Biochemist: What surface does this 64-residue minibinder cover on its target, a PIN domain-containing protein?

The target sequence is MFTALLDSCVLWPSTQRDFLLSLAFEGAYRFIFSEAILMEVEANEELKKIDRGMDPDKARKIARHLAEQMRSSFSDSIVTGWEGLEGTYGLPDPDDEHVLAAAVVGGAGSIVTHNFRDFPAAKIPDGLTIISPQDFAYETVSMRPDLGVAAVLAMSLRSGQQYERHPPEYILDSLNKLYGMDAATALIRDLL

The starting binder is MDAGDPFDRDPPKDLGWAIAFQLLRMAKAAAKSDPELSAEFKRRALKALDGDEKNFEKLLAWVN

This is the structural model for those sequences.
């Protein structure tokens, strides 16, 4: 089982987040992030809700609640002690230094992100891989397709606890249409 | 990328369900060998559901 750092850009989109976390809950990999990443998730969730027309005070409360759920429930996944390395890697965007610093301190084998230009290979320590969420999902599900199936079935079950349930096929279709997860979802669909 | 996301109905609660589900599975696995740990996992699962006992019982029934 390997450890991956999840960048904020793969965590704030709701269905992508739930899928990546559900794979980890089934035991397919271990995830880490940092308080700085959670703050970015909160900020992006708030902006998303405002952009969709939600009252700004309500949007702030929902985003804060999401970040607090992650903070309180995943405390063992929160990397600390990375701040001293921030600014030492020479990344093109200084605002991405915290992501790399947390991955190094947390002992991650990969950073899951779609901001590849922010992590040029010449600036990345040996033994750390930058990978897209699409490729990461495909590789993870390829290793254990049964855990991919279990993750999607769990997402489907949970979706029906407060609202009308999303069937597994709808979840797979949404992952394809919104996040380009076709390679990973094809493996799961074959076993449904 | 995020426009029209079908799981964006109530993200804190949707995540709370995912957390609670995992904790209840861990509680079931620990029930015989470590009953105090199992009870702790159940308590944390209820907290992840914001104390909603009806939803807790529904999810517990599914896990068992």
């Amino acid at each position: 089982m390997f450890t991956a750092l999840l960048d904020s850009c793969v965590l704030w989109p709701s269905t992508q987040r739930d899928f990546l976390l559900s794979l980890a809950f089934e035991g397919a990999y271990r995830f880490i992030f940092s308080e700085a990443i959670l703050m970015e998730v909160e900020a992006n969730e708030e902006l998303k809700k405002i952009d969709r027309g939600m009252d700004p005070d309500k949007a702030r409360k929902i985003a804060r609640h999401l970040a607090e759920q992650m903070r309180s429930s995943f405390s063992d996944s929160i990397v600390t002690g990375w701040e001293g390395l921030e600014g030492t890697y020479g990344l093109p965007d200084p605002d991405d230094e915290h992501v790399l610093a947390a991955a190094v301190v947390g002992g991650a084998g990969s950073i899951v992100t779609h901001n590849f230009r922010d992590f040029p290979a010449a600036k990345i320590p040996d033994g750390l891989t930058i990978i897209s969420p699409q490729d990461f999902a495909y590789e993870t599900v390829s290793m254990r397709p049964d855990l991919g199936v279990a993750a999607v079935l769990a997402m489907s079950l949970r979706s029906g606890q407060q609202y009308e349930r999303h069937p597994p096929e709808y979840i797979l279709d949404s992952l394809n249409k919104l996040y380009g997860m076709d390679a990973a979802t094809a493996l799961i669909r074959d076993l449904l | 990328m995020d426009a029209g996301d079908p799981f964006d109905r109530d993200p804190p609660k949707d995540l709370g369900w995912a957390i609670a589900f995992q904790l209840l599975r861990m509680a079931k696995a620990a029930a015989k060998s470590d009953p105090e740990l199992s009870a702790e996992f159940k308590r944390r699962a209820l907290k992840a559901l914001d104390g909603d006992e009806k939803n807790f019982e529904k999810l517990l029934a599914w896990v068992n």

Structural biologist: A mostly helical one. The binder's opening loop runs past target T15, the basic K48, K49 and R52, and a loop bearing Y163 and H166. Its first helix lies against target F25, L66 and F74 and the stretch from A154 to Q161. All structures and binding outcomes here are computed, so they would need checking by experiment.

Biochemist: What happens to binding when the binder carries F7L?

Structural biologist: Predicted binding stays level. In the opening loop, F7 rests against target S14, T15, M155, S159 and I171. Leucine keeps T15 and I171 but otherwise meets H166, Y170 and S174, and backbone hydrogen bonds to target T15 and H166 disappear. The new packing may offset the losses. F7 stays.

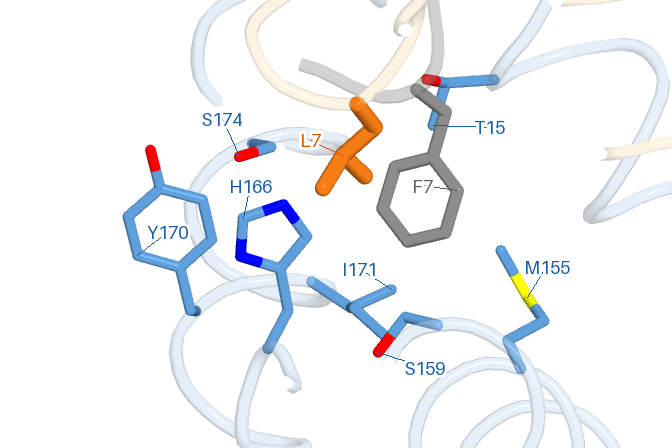
F7L, with the old side chain gray, the new one orange, and target residues including T15, H166 and I171 blue. Each close-up shows one of several predicted models, with close polar atoms joined by dashes; the text counts only contacts that most of the models share.

Biochemist: Does D2K leave binding unchanged?

Structural biologist: Yes, essentially unchanged in the prediction. Near the start of the loop, D2 forms a salt bridge with target R52, which lysine only grazes. That charge pair apparently contributes little, and the mutation is not kept.

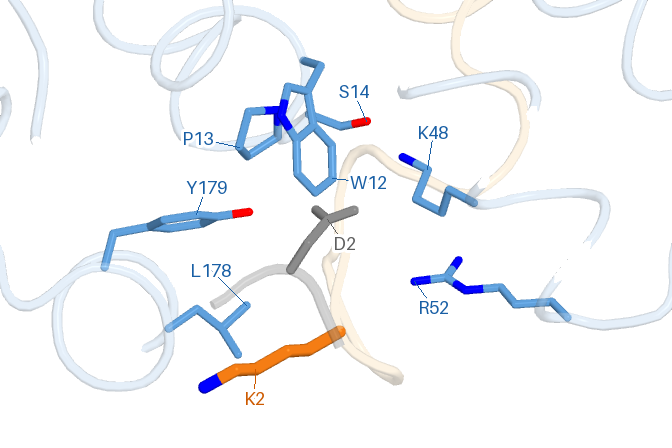
D2K with target residues including K48, R52 and Y179.

Biochemist: What does Q22H do to binding?

Structural biologist: It strengthens predicted binding, making this the best design so far. On the first helix, Q22 lies against target F25 and hydrogen-bonds to its backbone. Histidine gives up the bond but keeps the packing, and its ring may suit an aromatic neighbour better. Elsewhere, binder P11 gains contact with target E45, and binder K13 and W17 with target Q162, which could also help.

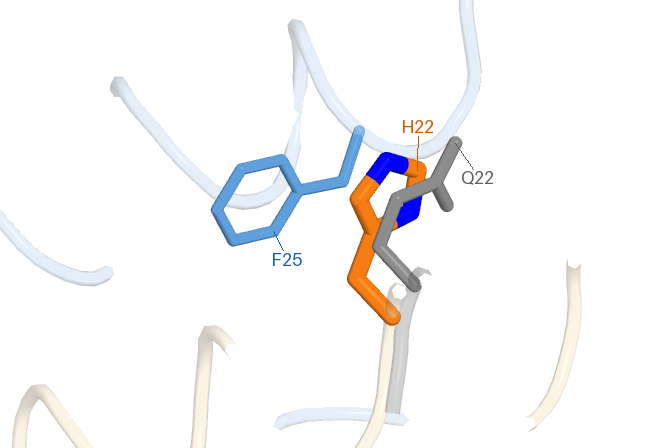
Q22H beside target F25.

Biochemist: In your opinion, does L15H push affinity up or down?

Structural biologist: Far down, by the prediction, so L15 stays. This first-helix leucine sits against target L66 and M70. With histidine, the binder cannot be placed reliably, so I have no new contacts to describe. My inference is that a polar ring fits poorly on that hydrophobic patch.

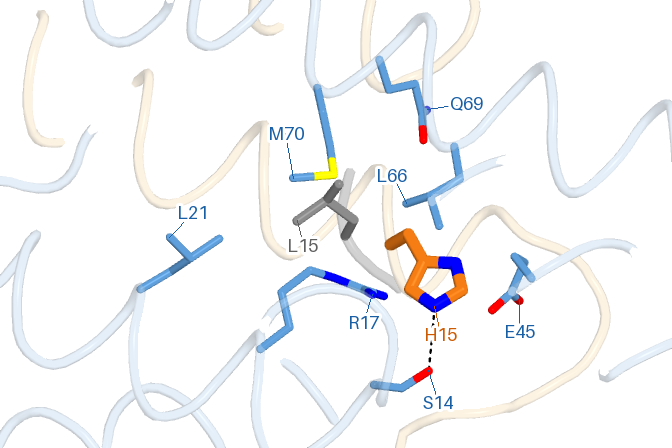
L15H with target residues including L21, L66 and M70.

Biochemist: Is the P12V variant a stronger binder than the best design so far?

Structural biologist: No, it is modelled as equivalent. Just before the first helix, P12 touches target I62, H65 and L66. Valine does too, though the backbone hydrogen bond to target Q69 is lost. Either small nonpolar side chain seems to cover this spot, and P12 remains.

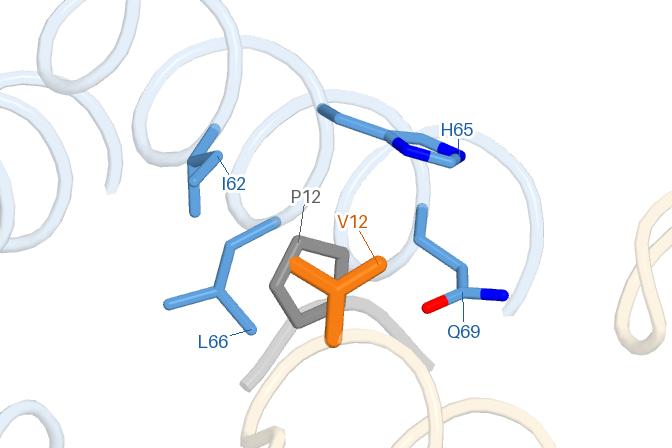
P12V with target I62, H65, L66 and Q69.

Biochemist: Is K58R likely to strengthen binding?

Structural biologist: No, it is expected to be neutral. On the third helix, K58 hydrogen-bonds to the backbone of target Q161. Arginine keeps that bond and also reaches the side chain, but contacts with target Q162 and R158 are lost elsewhere, perhaps cancelling the gain. K58 is retained.

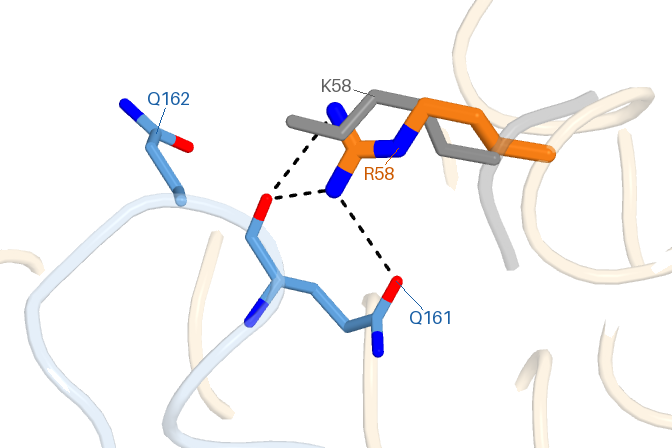
K58R with target Q161 and Q162.

Biochemist: What happens when the binder carries A3Q?

Structural biologist: Computed binding stays level, so A3 stays. This loop alanine only brushes target R52, and glutamine finds no lasting partner. The longer side chain appears to add nothing to the interface.

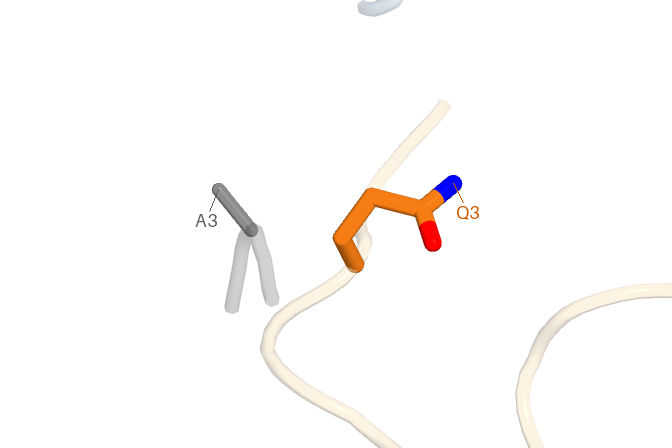
A3Q, with the old binder laid onto the new pose and no target residue near enough to draw.

Biochemist: Does K58H leave binding unchanged?

Structural biologist: Yes, the prediction is about the same, and it is not adopted. Histidine hydrogen-bonds to the side chain of target Q161, where lysine binds the backbone. With lysine, arginine and histidine faring alike, the exact form of this polar contact seems unimportant.

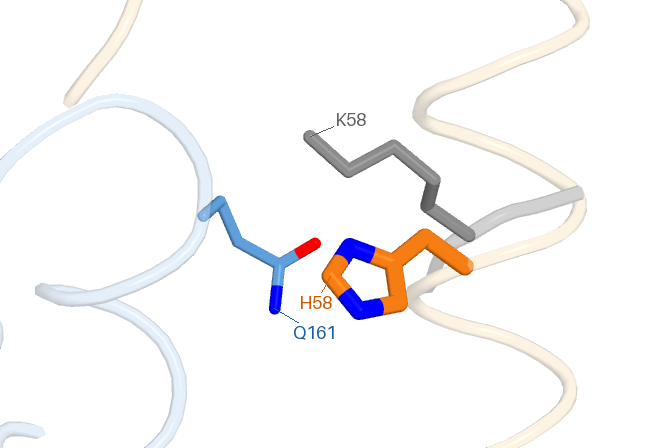
K58H beside target Q161.

Biochemist: What does R9F do to binding?

Structural biologist: Nothing notable; predicted binding holds steady. In the loop, R9 leans on target Y163 and hydrogen-bonds to H166. Phenylalanine preserves only the Y163 contact, suggesting that the bond is dispensable or that aromatic packing compensates. R9 is kept.

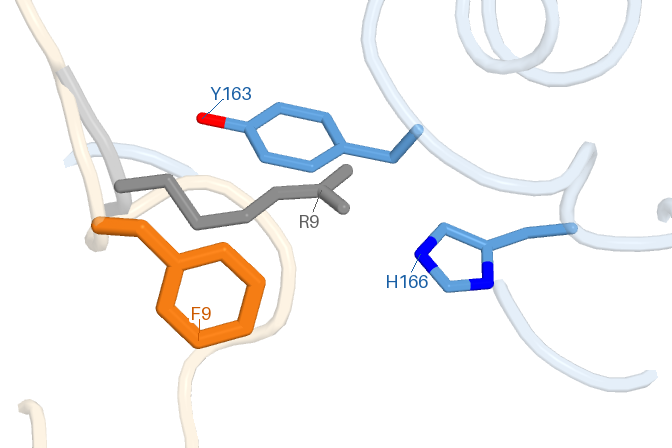
R9F with target Y163 and H166.

Biochemist: Would you expect L59H to push affinity up or down?

Structural biologist: Down, according to the prediction. On the third helix, L59 rests against target Q161. Histidine keeps that contact and adds a hydrogen bond to it, while binder W17 loses its bond to target Q162. The contacts don't clearly explain the drop, though histidine might disturb the binder's own packing. L59 stays.

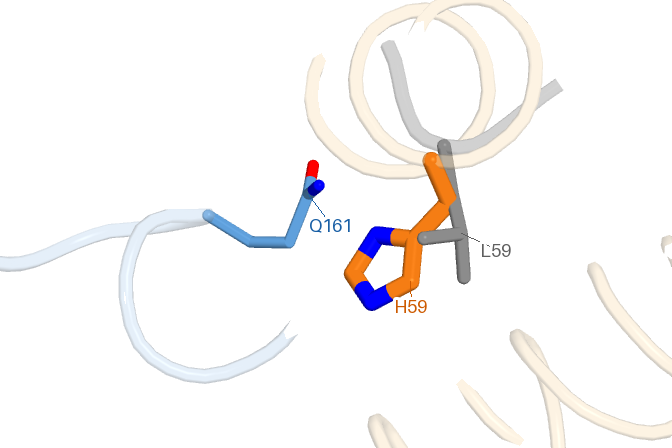
L59H beside target Q161.

Biochemist: Is the M1I variant stronger than the best design so far?

Structural biologist: No, its computed binding is equivalent. Neither methionine nor isoleucine at the binder's N-terminus makes a persistent contact with the target, which probably explains the indifference. M1 remains.

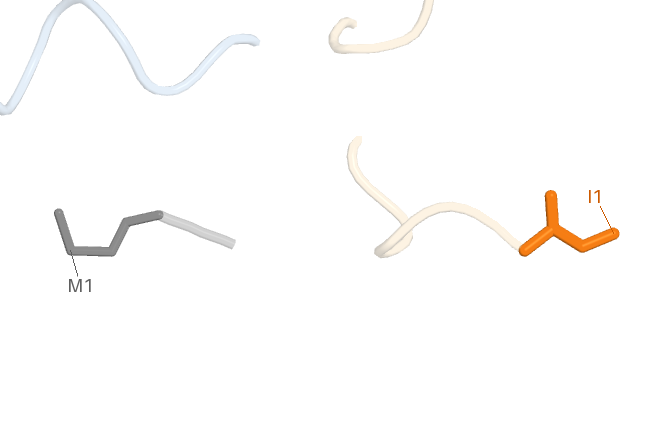
M1I, with the old binder overlaid on the new pose and no target residue within drawing range.

Biochemist: Is I19M likely to strengthen binding?

Structural biologist: No, it is predicted to weaken it. On the first helix, I19 nestles against target S73 and F74. Methionine keeps both and also reaches target F25, so the contacts alone don't account for the loss. Perhaps the branched isoleucine fits more snugly, while flexible methionine costs more to hold still. I19 stays.

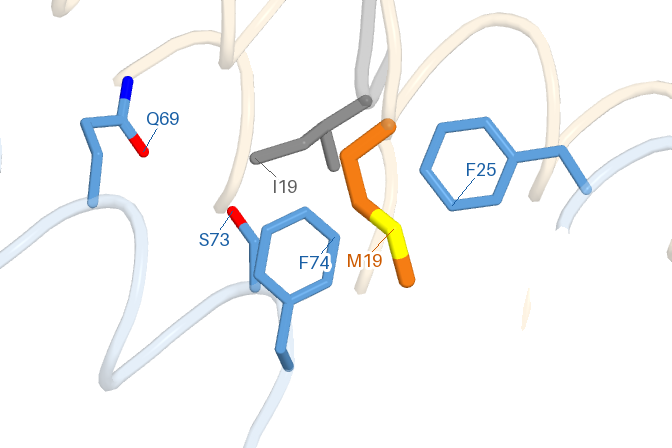
I19M with target F25, Q69, S73 and F74.

Biochemist: What happens to binding with A48E?

Structural biologist: It deteriorates in the prediction, so A48 is retained. This second-helix alanine hydrogen-bonds through its backbone to target Q69. Glutamate bonds to target S73 instead, and binder D50 loses its bond to target H65, while contacts with target Q162 also go. A larger, charged side chain may shift the way the binder sits.

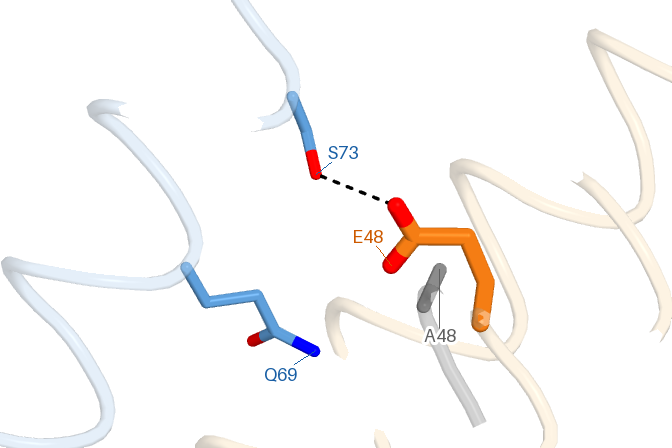
A48E with target Q69 and S73.

Biochemist: Does W62L leave binding unchanged?

Structural biologist: No, predicted binding goes up, and Q22H+W62L becomes the best design so far. On the third helix, W62 lies against target L157 and Q161 and hydrogen-bonds to the latter. Leucine touches both without that bond, and binder K58 and L59 also lose contacts with Q161. Those losses don't explain an improvement; possibly a smaller aliphatic side chain settles more easily against target L157.

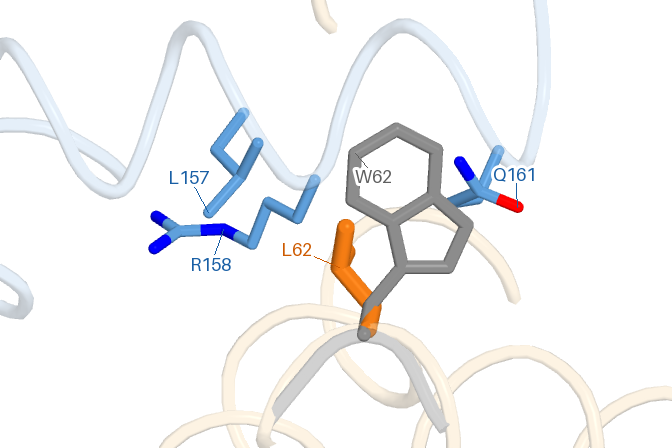
W62L with target L157, R158 and Q161.

Biochemist: What does K13H do to binding?

Structural biologist: Little; modelled binding holds steady. At the start of the first helix, K13 hardly reaches target Q162, whereas histidine hydrogen-bonds to it. Binder D14 gains a salt bridge with target R17 but also approaches the like-charged target D18, so the effects may balance. K13 stays.

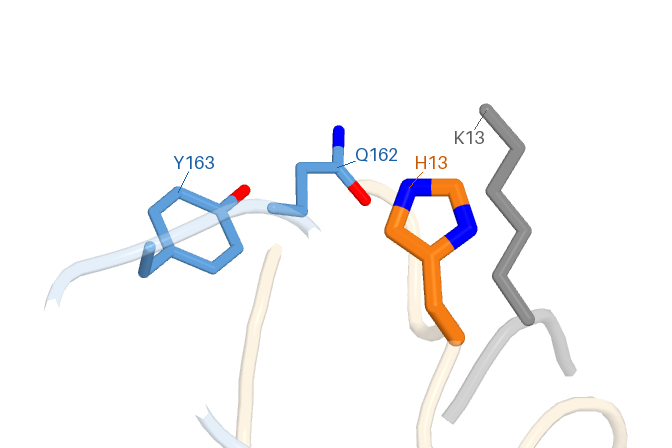
K13H with target Q162 and Y163.

Biochemist: Which way do you think D8Y moves affinity?

Structural biologist: Neither way, the prediction suggests. In the loop, D8 forms salt bridges with target K48, K49 and R52 and a hydrogen bond with S14, but sits near the acidic target E45. Tyrosine simply hydrogen-bonds to R52. Relief of that repulsion may offset the lost attraction, or competition from water may make the bridges worth little. D8 remains.

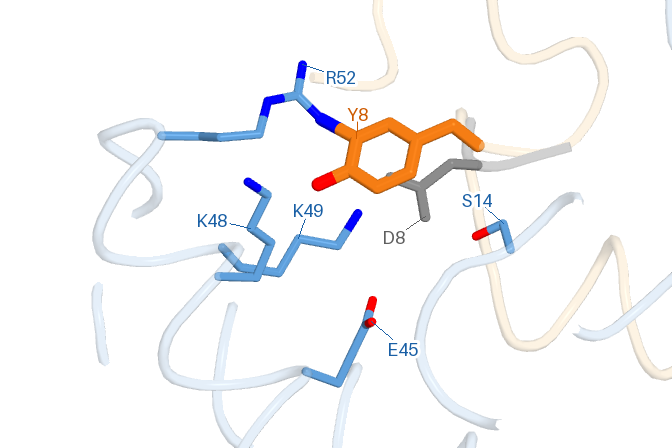
D8Y with target S14, E45, K48, K49 and R52.

Biochemist: Is the W17I variant a stronger binder than the best design so far?

Structural biologist: Yes, it is predicted to be far stronger, and it is carried forward. On the first helix, W17 contacts target Q161 and Q162; isoleucine keeps both and adds R158. The loop gains hydrogen bonds too, from the backbone of binder P6 to target H166 and from binder R9 to the backbones of target S159 and E164. Removing the bulky ring may let helix and loop settle together against this stretch.

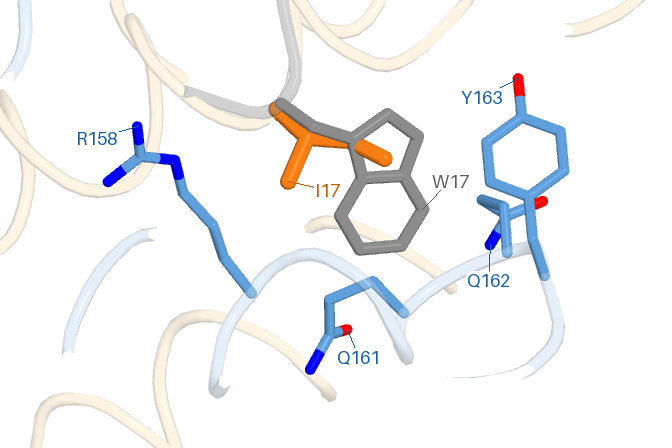
W17I with target R158, Q161, Q162 and Y163.

Biochemist: Is A18K likely to strengthen binding?

Structural biologist: No, it is expected to weaken it greatly, so A18 stays. This first-helix alanine sits against target R158, and the lysine variant yields no trustworthy bound arrangement. A long, positive side chain would plausibly both crowd the site and repel the arginine.

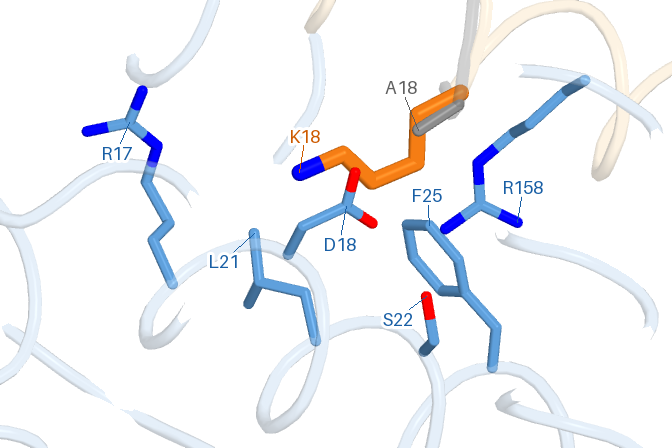
A18K with target residues including L21, F25 and R158.

Biochemist: Which design comes out best overall?

Structural biologist: Q22H+W62L+W17I, which has a confidently modelled interface and far better predicted binding than the start.

Its sequence is MDAGDPFDRDPPKDLGIAIAFHLLRMAKAAAKSDPELSAEFKRRALKALDGDEKNFEKLLALVN

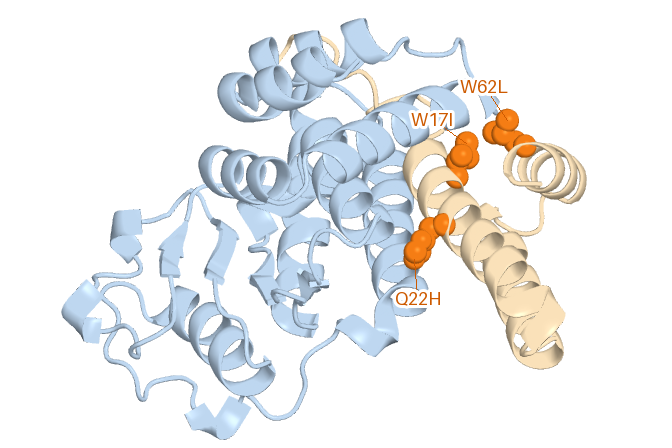
The whole final complex, with the target pale blue, the binder pale orange and the side chains that differ from the start as orange spheres.

Biochemist: So what does this target want from a binder?

Structural biologist: The predictions favor a closely fitting, largely nonpolar face on the first helix. That means leucine at binder position 15 against target L66, isoleucine at 19 against target S73 and F74, and a small alanine at 18 against target R158. They prefer isoleucine to tryptophan at 17, beside target R158, Q161 and Q162, and histidine to glutamine at 22, against target F25. On the other helices, they favor alanine at 48 near target Q69, and leucines at 59 and 62 against target Q161 and L157.

The opening loop touches the target extensively but tolerates each substitution tried there, as do binder positions 13 and 58. The predictions argue most strongly against histidine at 15 and lysine at 18, and also against methionine at 19, glutamate at 48, histidine at 59 and bulky tryptophans at 17 and 62. On this surface, they appear to reward side chains that fit more than side chains that merely add a hydrogen bond.